# Mutations at the interface of a nanobody and a bacterial DUF5615 protein

The target is a bacterial DUF5615 domain-containing protein.

Target sequence: MQLLFDHNLSHCLMKTLADTYPSSNHLYLMKLDQVSDNIVWEIAKKQNYIIVTKDSDFNELLMIRGFPPKVIWIRSGNCSTKTIETLLRKNYEVIRSFAKDKSIGLLALC

Starting nanobody, numbered sequentially along the chain: QVQLVESGGGLVQAGGSLRLSCAASGSISSIKEMGWYRQAPGKQRELVAAITSGGLTAYADSVKGRFTLSRDNAKNTVYLQMNSLKPEDTAVYYCNVRIRFDYWGQGTQVTVSS

Backbone model:
């Protein structure tokens, strides 16, 4: 499974999570941080990414279009990058099970 | 300071084809994305097709296989080739250009008669 970090998440997460999520990417590094969510959605679908975001905008796309791609929604509000890193490490098995589930497209993490 | 000139709309019978074009000019040195949206009466504006400066595309599911978006970077122009048109494709089609902000054309009517 591979994660795609939205621009409102630090691209340092790729480096600090490389041991746990080695195939992950970030919109800044793909030069997709200034394109529409429609383009981001299509790329995540075609390349089998799970979108990781703090915003609800991709949740709305998921409701309208269905998955793939799946969305991990971080509901921790105004938290540090270290807190987000810890949350993703702690929930690795939940995220792995979510990635394989054929009936669920949204995972909310607190 | 950004001008968009849309052309190519009109009336066509179901099964027919149209080609839309949109030429961008003015303060356009860093276009990130160009494309087309459409709005039928009583509906929200929806994506039809978009292309990034790097050539990545997105299409609405309802138009995949029938519509083709292409871009002429030298002319800052995007073209929408619309084939196998259906009555449900009837809408006002708006050119969209994303730089720092989204810029919108005035719209061109496409009407597909049965």
């Amino acid at each position: 499974m591979q994660l795609l970090f939205d621009h409102n998440l630090s691209h340092c997460l790729m480096k600090t999570l490389a041991d746990t999520y080695p195939s992950s990417n970030h919109l800044y590094l793909m030069k997709l941080d200034q394109v529409s969510d429609n383009i981001v959605w299509e790329i995540a679908k075609k390349q089998n990414y799970i979108i990781v975001t703090k915003d609800s905008d991709f949740n709305e796309l998921l409701m309208i279009r269905g998955f793939p791609p799946k969305v991990i929604w971080i509901r921790s509000g105004n938290c540090s990058t270290k807190t987000i890193e810890t949350l993703l490490r702690k929930n690795y098995e939940v995220i792995r099970s979510f990635a394989k589930d054929k009936s669920i497209g949204l995972l909310a993490l607190c | 300071q950004v001008q968009l000139v849309e052309s190519g709309g009109g009336l066509v019978q179901a099964g027919g084809s149209l080609r839309l074009s949109c030429a961008a000019s003015g303060s356009i040195s860093s276009i990130k994305e160009m494309g087309w949206y459409r709005q039928a009466p009583g509906k929200q504006r929806e994506l039809v097709a978009a292309i990034t400066s790097g050539g990545l595309t997105a299409y609405a599911d309802s138009v995949k296989g029938r519509f083709t978006l292409s871009r002429d970077n030298a002319k800052n122009t995007v073209y929408l080739q619309m084939n196998s048109l259906k009555p449900e494709d009837t809408a006002v089609y708006y050119c969209n250009v994303r730089i720092r902000f989204d810029y919108w054309g005035q719209g061109t009517q496409v009407t597909v008669s049965s």

Every structure and every effect on binding described here is a computational prediction, not a measurement.

## The three binding loops

Round 1 mutates binder lysine 32 to arginine, glutamate 33 to aspartate, leucine 56 to tyrosine and arginine 98 to glycine. On the target, Lys32 meets Gln34, Glu33 hydrogen-bonds to Ser36 and touches Ile39, Leu56 rests on Ile43, and Arg98 lies against Val35 and Ser36. For this variant, binding probably deteriorates sharply. No reliable pose emerges, perhaps because all three loops are disturbed at once, and the starting design remains the current lead.

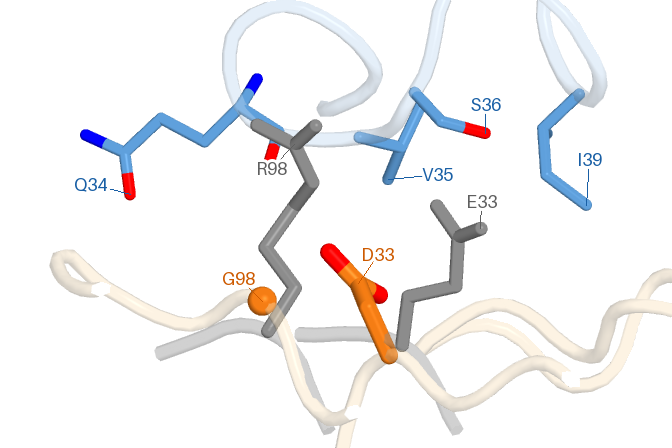
Binder glutamate 33 to aspartate and arginine 98 to glycine, overlaid on the earlier pose near target Gln34, Val35, Ser36 and Ile39, with old side chains gray, new ones orange and the target blue. These views use one predicted model apiece and draw its polar contacts as dashes; the text counts only contacts that most of the models share.

Round 2 changes leucine 56 to tryptophan and tyrosine 59 to glutamate in CDR2. The leucine touches only target Ile43, and the tyrosine has no stable partner. With these mutations, the binder is predicted to hold the target far more firmly, and it becomes the current lead. Trp56 spreads across target Met30, Leu32, Ile43 and Gln47 and hydrogen-bonds to the Met30 backbone, while Glu59 forms a salt bridge with target Lys46. A broad ring covering a mostly nonpolar patch and a complementary charge could both contribute.

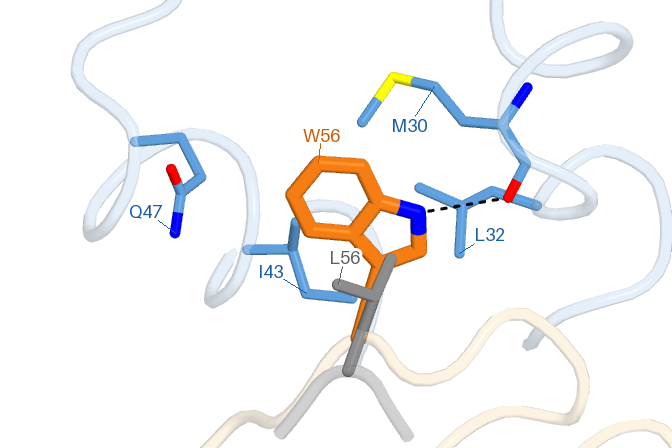
Binder leucine 56 to tryptophan among target Met30, Leu32, Ile43 and Gln47, with the old binder overlaid on the new pose.

## CDR1 and CDR3 at the target's Gln34 loop

Round 3 mutates lysine 32 to histidine, in CDR1, where the lysine now both packs against and hydrogen-bonds to target Gln34. The variant should bind more tightly than the current lead, and replaces it. His32 keeps the packing but loses the hydrogen bond, so the contacts do not explain the gain.

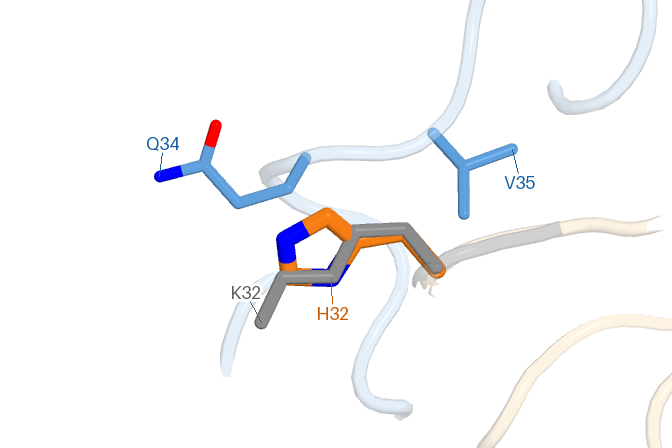
Binder lysine 32 to histidine beside target Gln34 and Val35.

Round 4 changes histidine 32 to lysine, glutamate 33 to serine, arginine 98 to lysine and phenylalanine 101 to arginine. His32 rests on target Gln34, and Glu33 hydrogen-bonds to target Ser36. Arg98 bonds to the target's Gln34 backbone and packs against Val35 and Ser36, while Phe101 has no lasting contact. Incorporating these mutations is expected to boost affinity, and all four are carried forward. Lys32 and Lys98 preserve the Gln34 contacts, but Ser33 only grazes target Ile39 and Arg101 finds no partner. The bonds to target Ser36 thus appear dispensable, although the source of the gain is unclear.

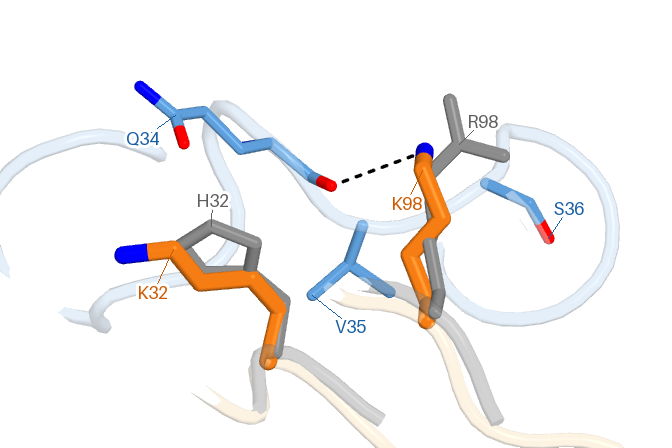
Binder arginine 98 to lysine and histidine 32 to lysine near target Gln34, Val35 and Ser36.

## CDR2 along the target helix

Round 5 mutates alanine 50 to valine, serine 53 to glutamate, tryptophan 56 to methionine and threonine 57 to phenylalanine. Ala50 sits against target Ile39, Ser53 brushes target Lys31, Trp56 covers its patch, and Thr57 hydrogen-bonds to target Lys46. The predicted effect on affinity is strongly detrimental. The variant has no dependable pose and is dropped. Losing both the tryptophan ring and the threonine hydroxyl is a plausible cause, though neither change is isolated.

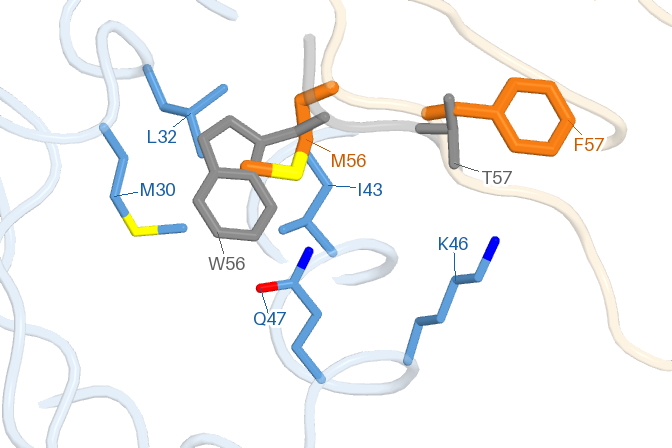
Binder tryptophan 56 to methionine and threonine 57 to phenylalanine near target Met30, Leu32, Ile43, Lys46 and Gln47.

Round 6 changes threonine 57 to aspartate and lysine 98 to arginine, whose original side chains bond to target Lys46 and the target's Gln34 backbone, respectively. Binding probably persists about unchanged, so the current lead stands. Asp57 forms a salt bridge with target Lys46, and Arg98 keeps the backbone bond while adding contact with target Val35. Each replacement seems to do much the same job as its predecessor.

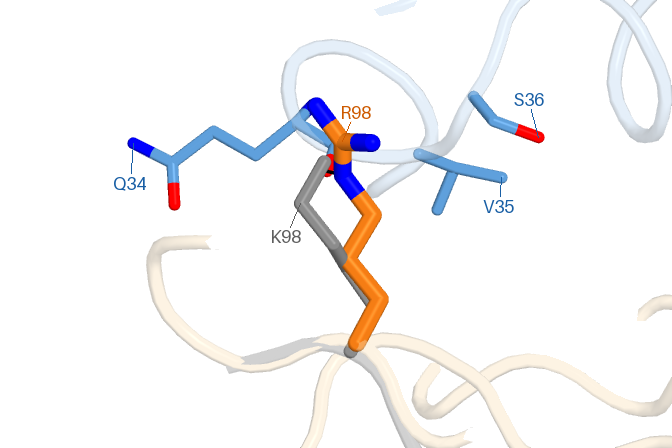
Binder lysine 98 to arginine beside target Gln34, Val35 and Ser36.

Round 7 mutates tryptophan 56 to tyrosine, threonine 57 to isoleucine, glutamate 59 to tyrosine and lysine 98 to glycine. These residues supply the packing around target Ile43, both links to target Lys46 and the bond to the target's Gln34 backbone. The modelled binder holds the target far less firmly and is discarded. It has no credible pose, and with so much changed, the round cannot show whether tyrosine alone could stand in for tryptophan.

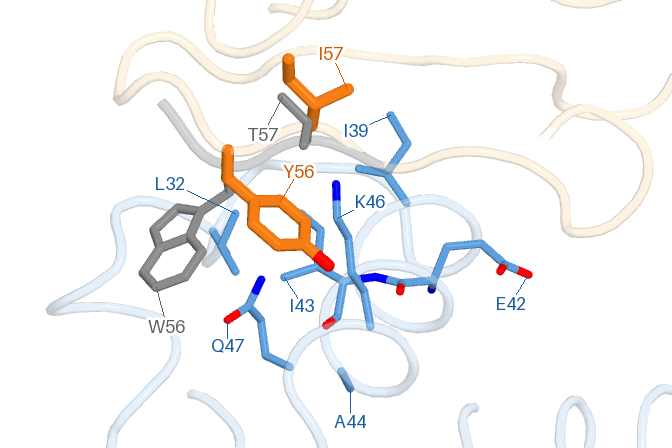
Binder tryptophan 56 to tyrosine and threonine 57 to isoleucine, overlaid on the earlier pose near target Leu32, Ile39, Ile43 and Lys46.

Round 8 changes lysine 32 to serine, threonine 57 to isoleucine, glutamate 59 to histidine and lysine 98 to phenylalanine. Both lysines contact target Gln34, and the other two residues engage target Lys46. This variant should bind much less tightly than the current lead, which is retained. Ser32 bonds to the target's Gln34 backbone and Phe98 packs against target Gln34 and Val35, but Ile57 and His59 only skim the helix. The loss of both polar partners for target Lys46 may explain the decline, even with Trp56 present.

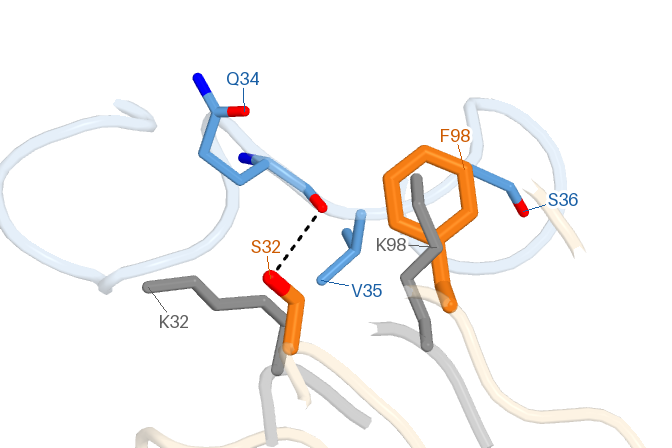
Binder lysine 32 to serine and lysine 98 to phenylalanine near target Gln34, Val35 and Ser36.

Round 9 mutates threonine 57 to aspartate alone, replacing the hydroxyl that bonds to target Lys46. This mutation is not expected to alter affinity appreciably, and is not kept. Asp57 again makes a salt bridge, which may add little because binder Glu59 already pairs with that lysine. Comparison with round 6 also suggests that lysine and arginine are interchangeable at binder position 98.

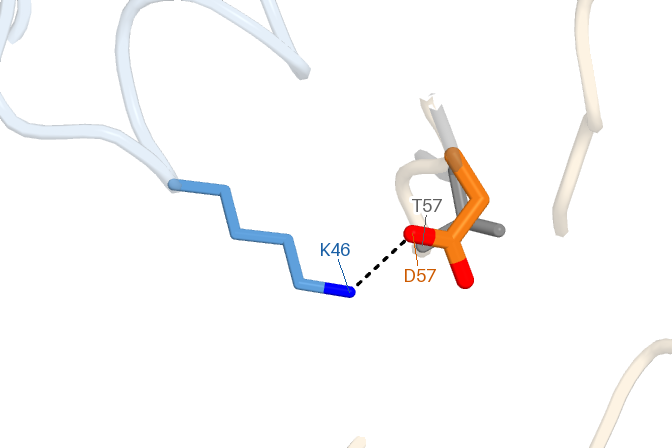
Binder threonine 57 to aspartate beside target Lys46.

Round 10 changes the same partner of target Lys46, threonine 57, to methionine. The computed effect on affinity is detrimental, and the threonine stays. Met57 makes only glancing contact with target Ile43 and Lys46, and the salt bridge from binder Glu59 also disappears. A short, oxygen-bearing side chain here probably helps hold the target lysine where the glutamate can reach it.

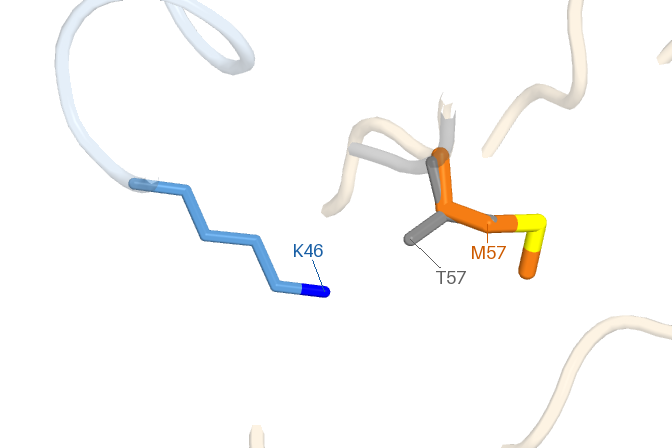
Binder threonine 57 to methionine beside target Lys46.

## The CDR2 turn and other loop positions

Round 11 mutates glycine 54 to arginine and threonine 57 to arginine. Gly54 lightly touches target Met30 and Lys31, while Thr57 bonds to target Lys46. Binding probably deteriorates severely, leaving the current lead in place. No trustworthy pose is found. Each arginine would put bulk and positive charge near a target lysine, so crowding and repulsion are both possible.

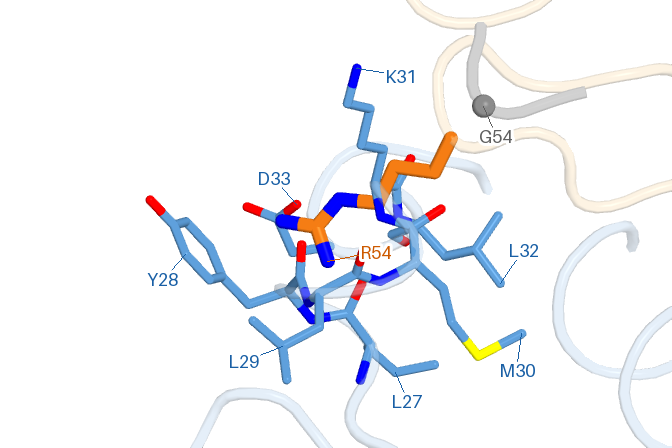
Binder glycine 54 to arginine, overlaid on the earlier pose beside target Leu27 through Asp33.

Round 12 changes only glycine 54 to isoleucine, at the light contact with target Met30 and Lys31. With this mutation, the binder is predicted to hold the target less firmly, so the glycine is retained. Ile54 packs against both residues, but binder Thr52 loses contact with target Val35. The turn may need glycine's small size or its backbone freedom.

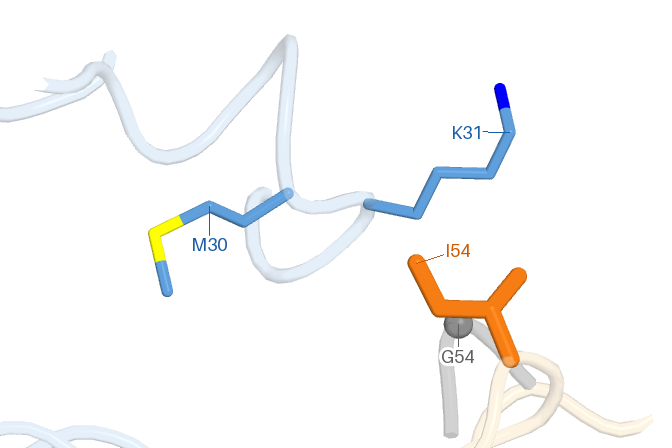
Binder glycine 54 to isoleucine against target Met30 and Lys31.

Round 13 mutates serine 33 to glutamate, glycine 54 to alanine, tryptophan 56 to leucine and glutamate 59 to tyrosine. On the target, Ser33 grazes Ile39, Gly54 brushes Met30 and Lys31, Trp56 spans Met30 to Gln47 across its patch, and Glu59 pairs with Lys46. The variant should bind far less tightly than the current lead, and is set aside. The pose shifts, and Glu33 regains its bonds to target Ser36. However, Ala54 has no stable contact, Leu56 reaches only target Ile43, and Tyr59 makes no salt bridge. Undoing both round 2 mutations likely accounts for much of the loss.

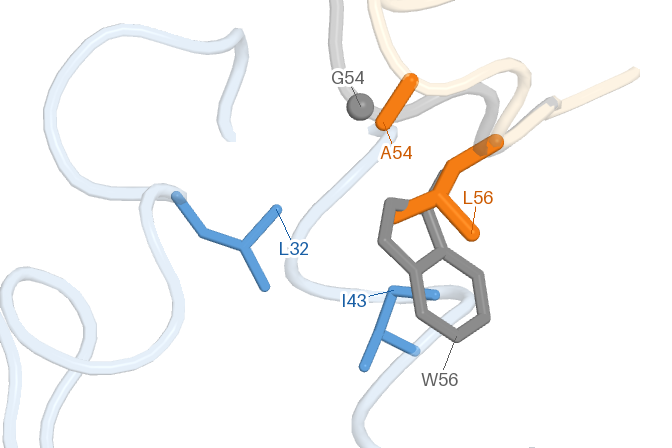
Binder tryptophan 56 to leucine and glycine 54 to alanine near target Leu32 and Ile43, with the old binder overlaid on the new pose.

Round 14 changes glycine 54 to phenylalanine, again next to target Met30 and Lys31. Incorporating it is expected to reduce affinity, and it is not adopted. Phe54 packs against both residues, as isoleucine does, which suggests that added contact does not repay the cost of bulk in this turn.

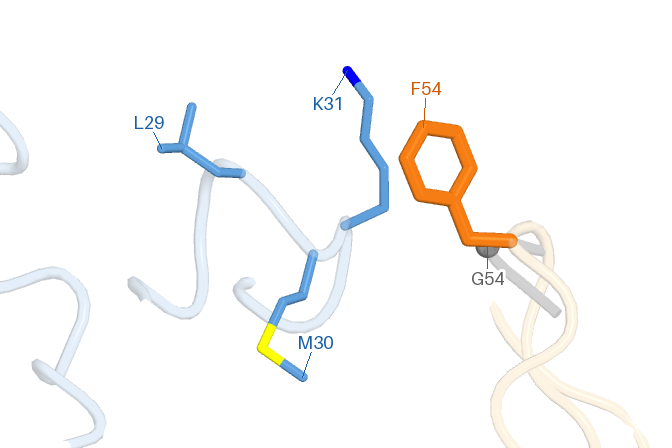
Binder glycine 54 to phenylalanine near target Leu29, Met30 and Lys31.

Round 15 mutates serine 30 to glycine, at a CDR1 position without steady target contact. Essentially no effect on affinity is expected, and the current lead is unchanged. Gly30 likewise has no partner, consistent with a position outside the interface. Binder Ala58 loses its contact with target Glu42 at no evident cost.

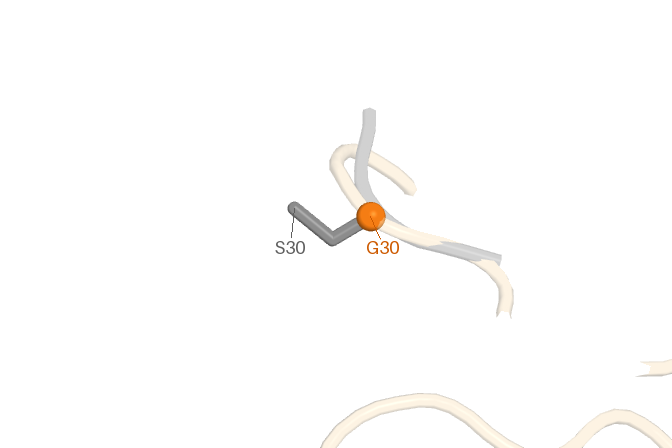
Binder serine 30 to glycine, with no target residue close enough to draw.

Round 16 changes lysine 32 to serine and alanine 58 to asparagine, residues that rest on target Gln34 and Glu42, respectively. Binding probably deteriorates greatly, and neither mutation is kept. No convincing pose is obtained. Since Ser32 still reaches the target in round 8, crowding of the helix by Asn58 is a reasonable but untested explanation.

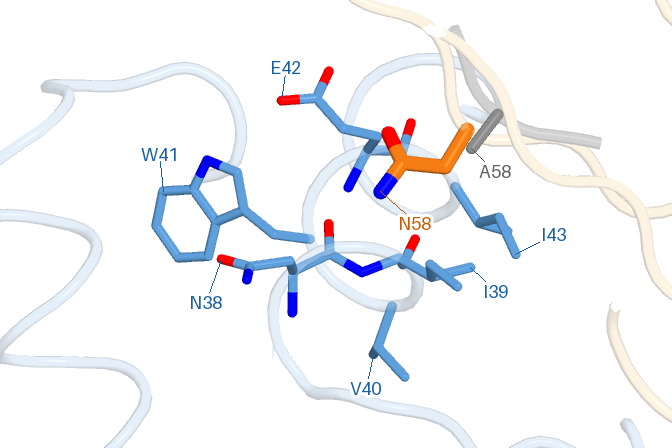
Binder alanine 58 to asparagine, overlaid on the earlier pose along target Asn38 through Ile43.

## The interface as a whole

The best design is that of round 4, which has a confidently modelled interface and is predicted to bind far better than the start. It differs from the starting binder at Ser33, Trp56, Glu59, Lys98 and Arg101.

Final sequence: QVQLVESGGGLVQAGGSLRLSCAASGSISSIKSMGWYRQAPGKQRELVAAITSGGWTAEADSVKGRFTLSRDNAKNTVYLQMNSLKPEDTAVYYCNVKIRRDYWGQGTQVTVSS

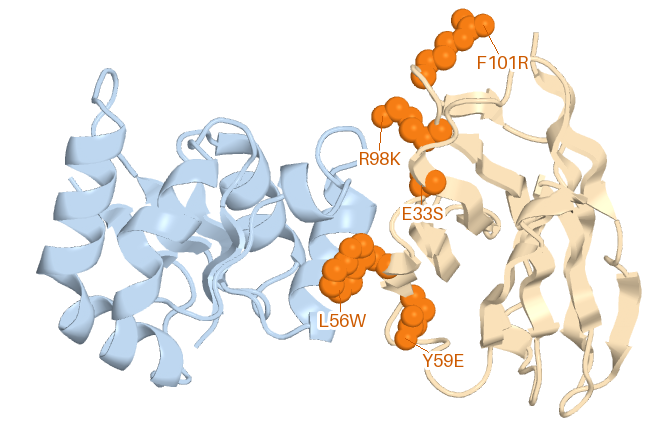
The final complex, with the target pale blue, the binder pale orange and side chains that differ from the start shown as orange spheres.

The predictions favor an interface centred on CDR2, with tryptophan at binder position 56 covering target Met30, Leu32, Ile43 and Gln47. Target Lys46 appears best served by glutamate at binder position 59 together with threonine or aspartate at 57. Around this core, binder Leu47, Ala50, Thr52 and Ala58 pack against target Leu32, Val35, Ile39 and Glu42, and binder Asp61 pairs with target Lys45 despite lying near the like-charged Glu42. At target Gln34, the models accept lysine or histidine at binder position 32 and lysine or arginine at 98.

The predictions disfavor bulky replacements for binder Gly54 and a long nonpolar side chain at position 57. Replacing binder Trp56 or Glu59, or enlarging Ala58, also looks risky, although that evidence comes only from combined mutations.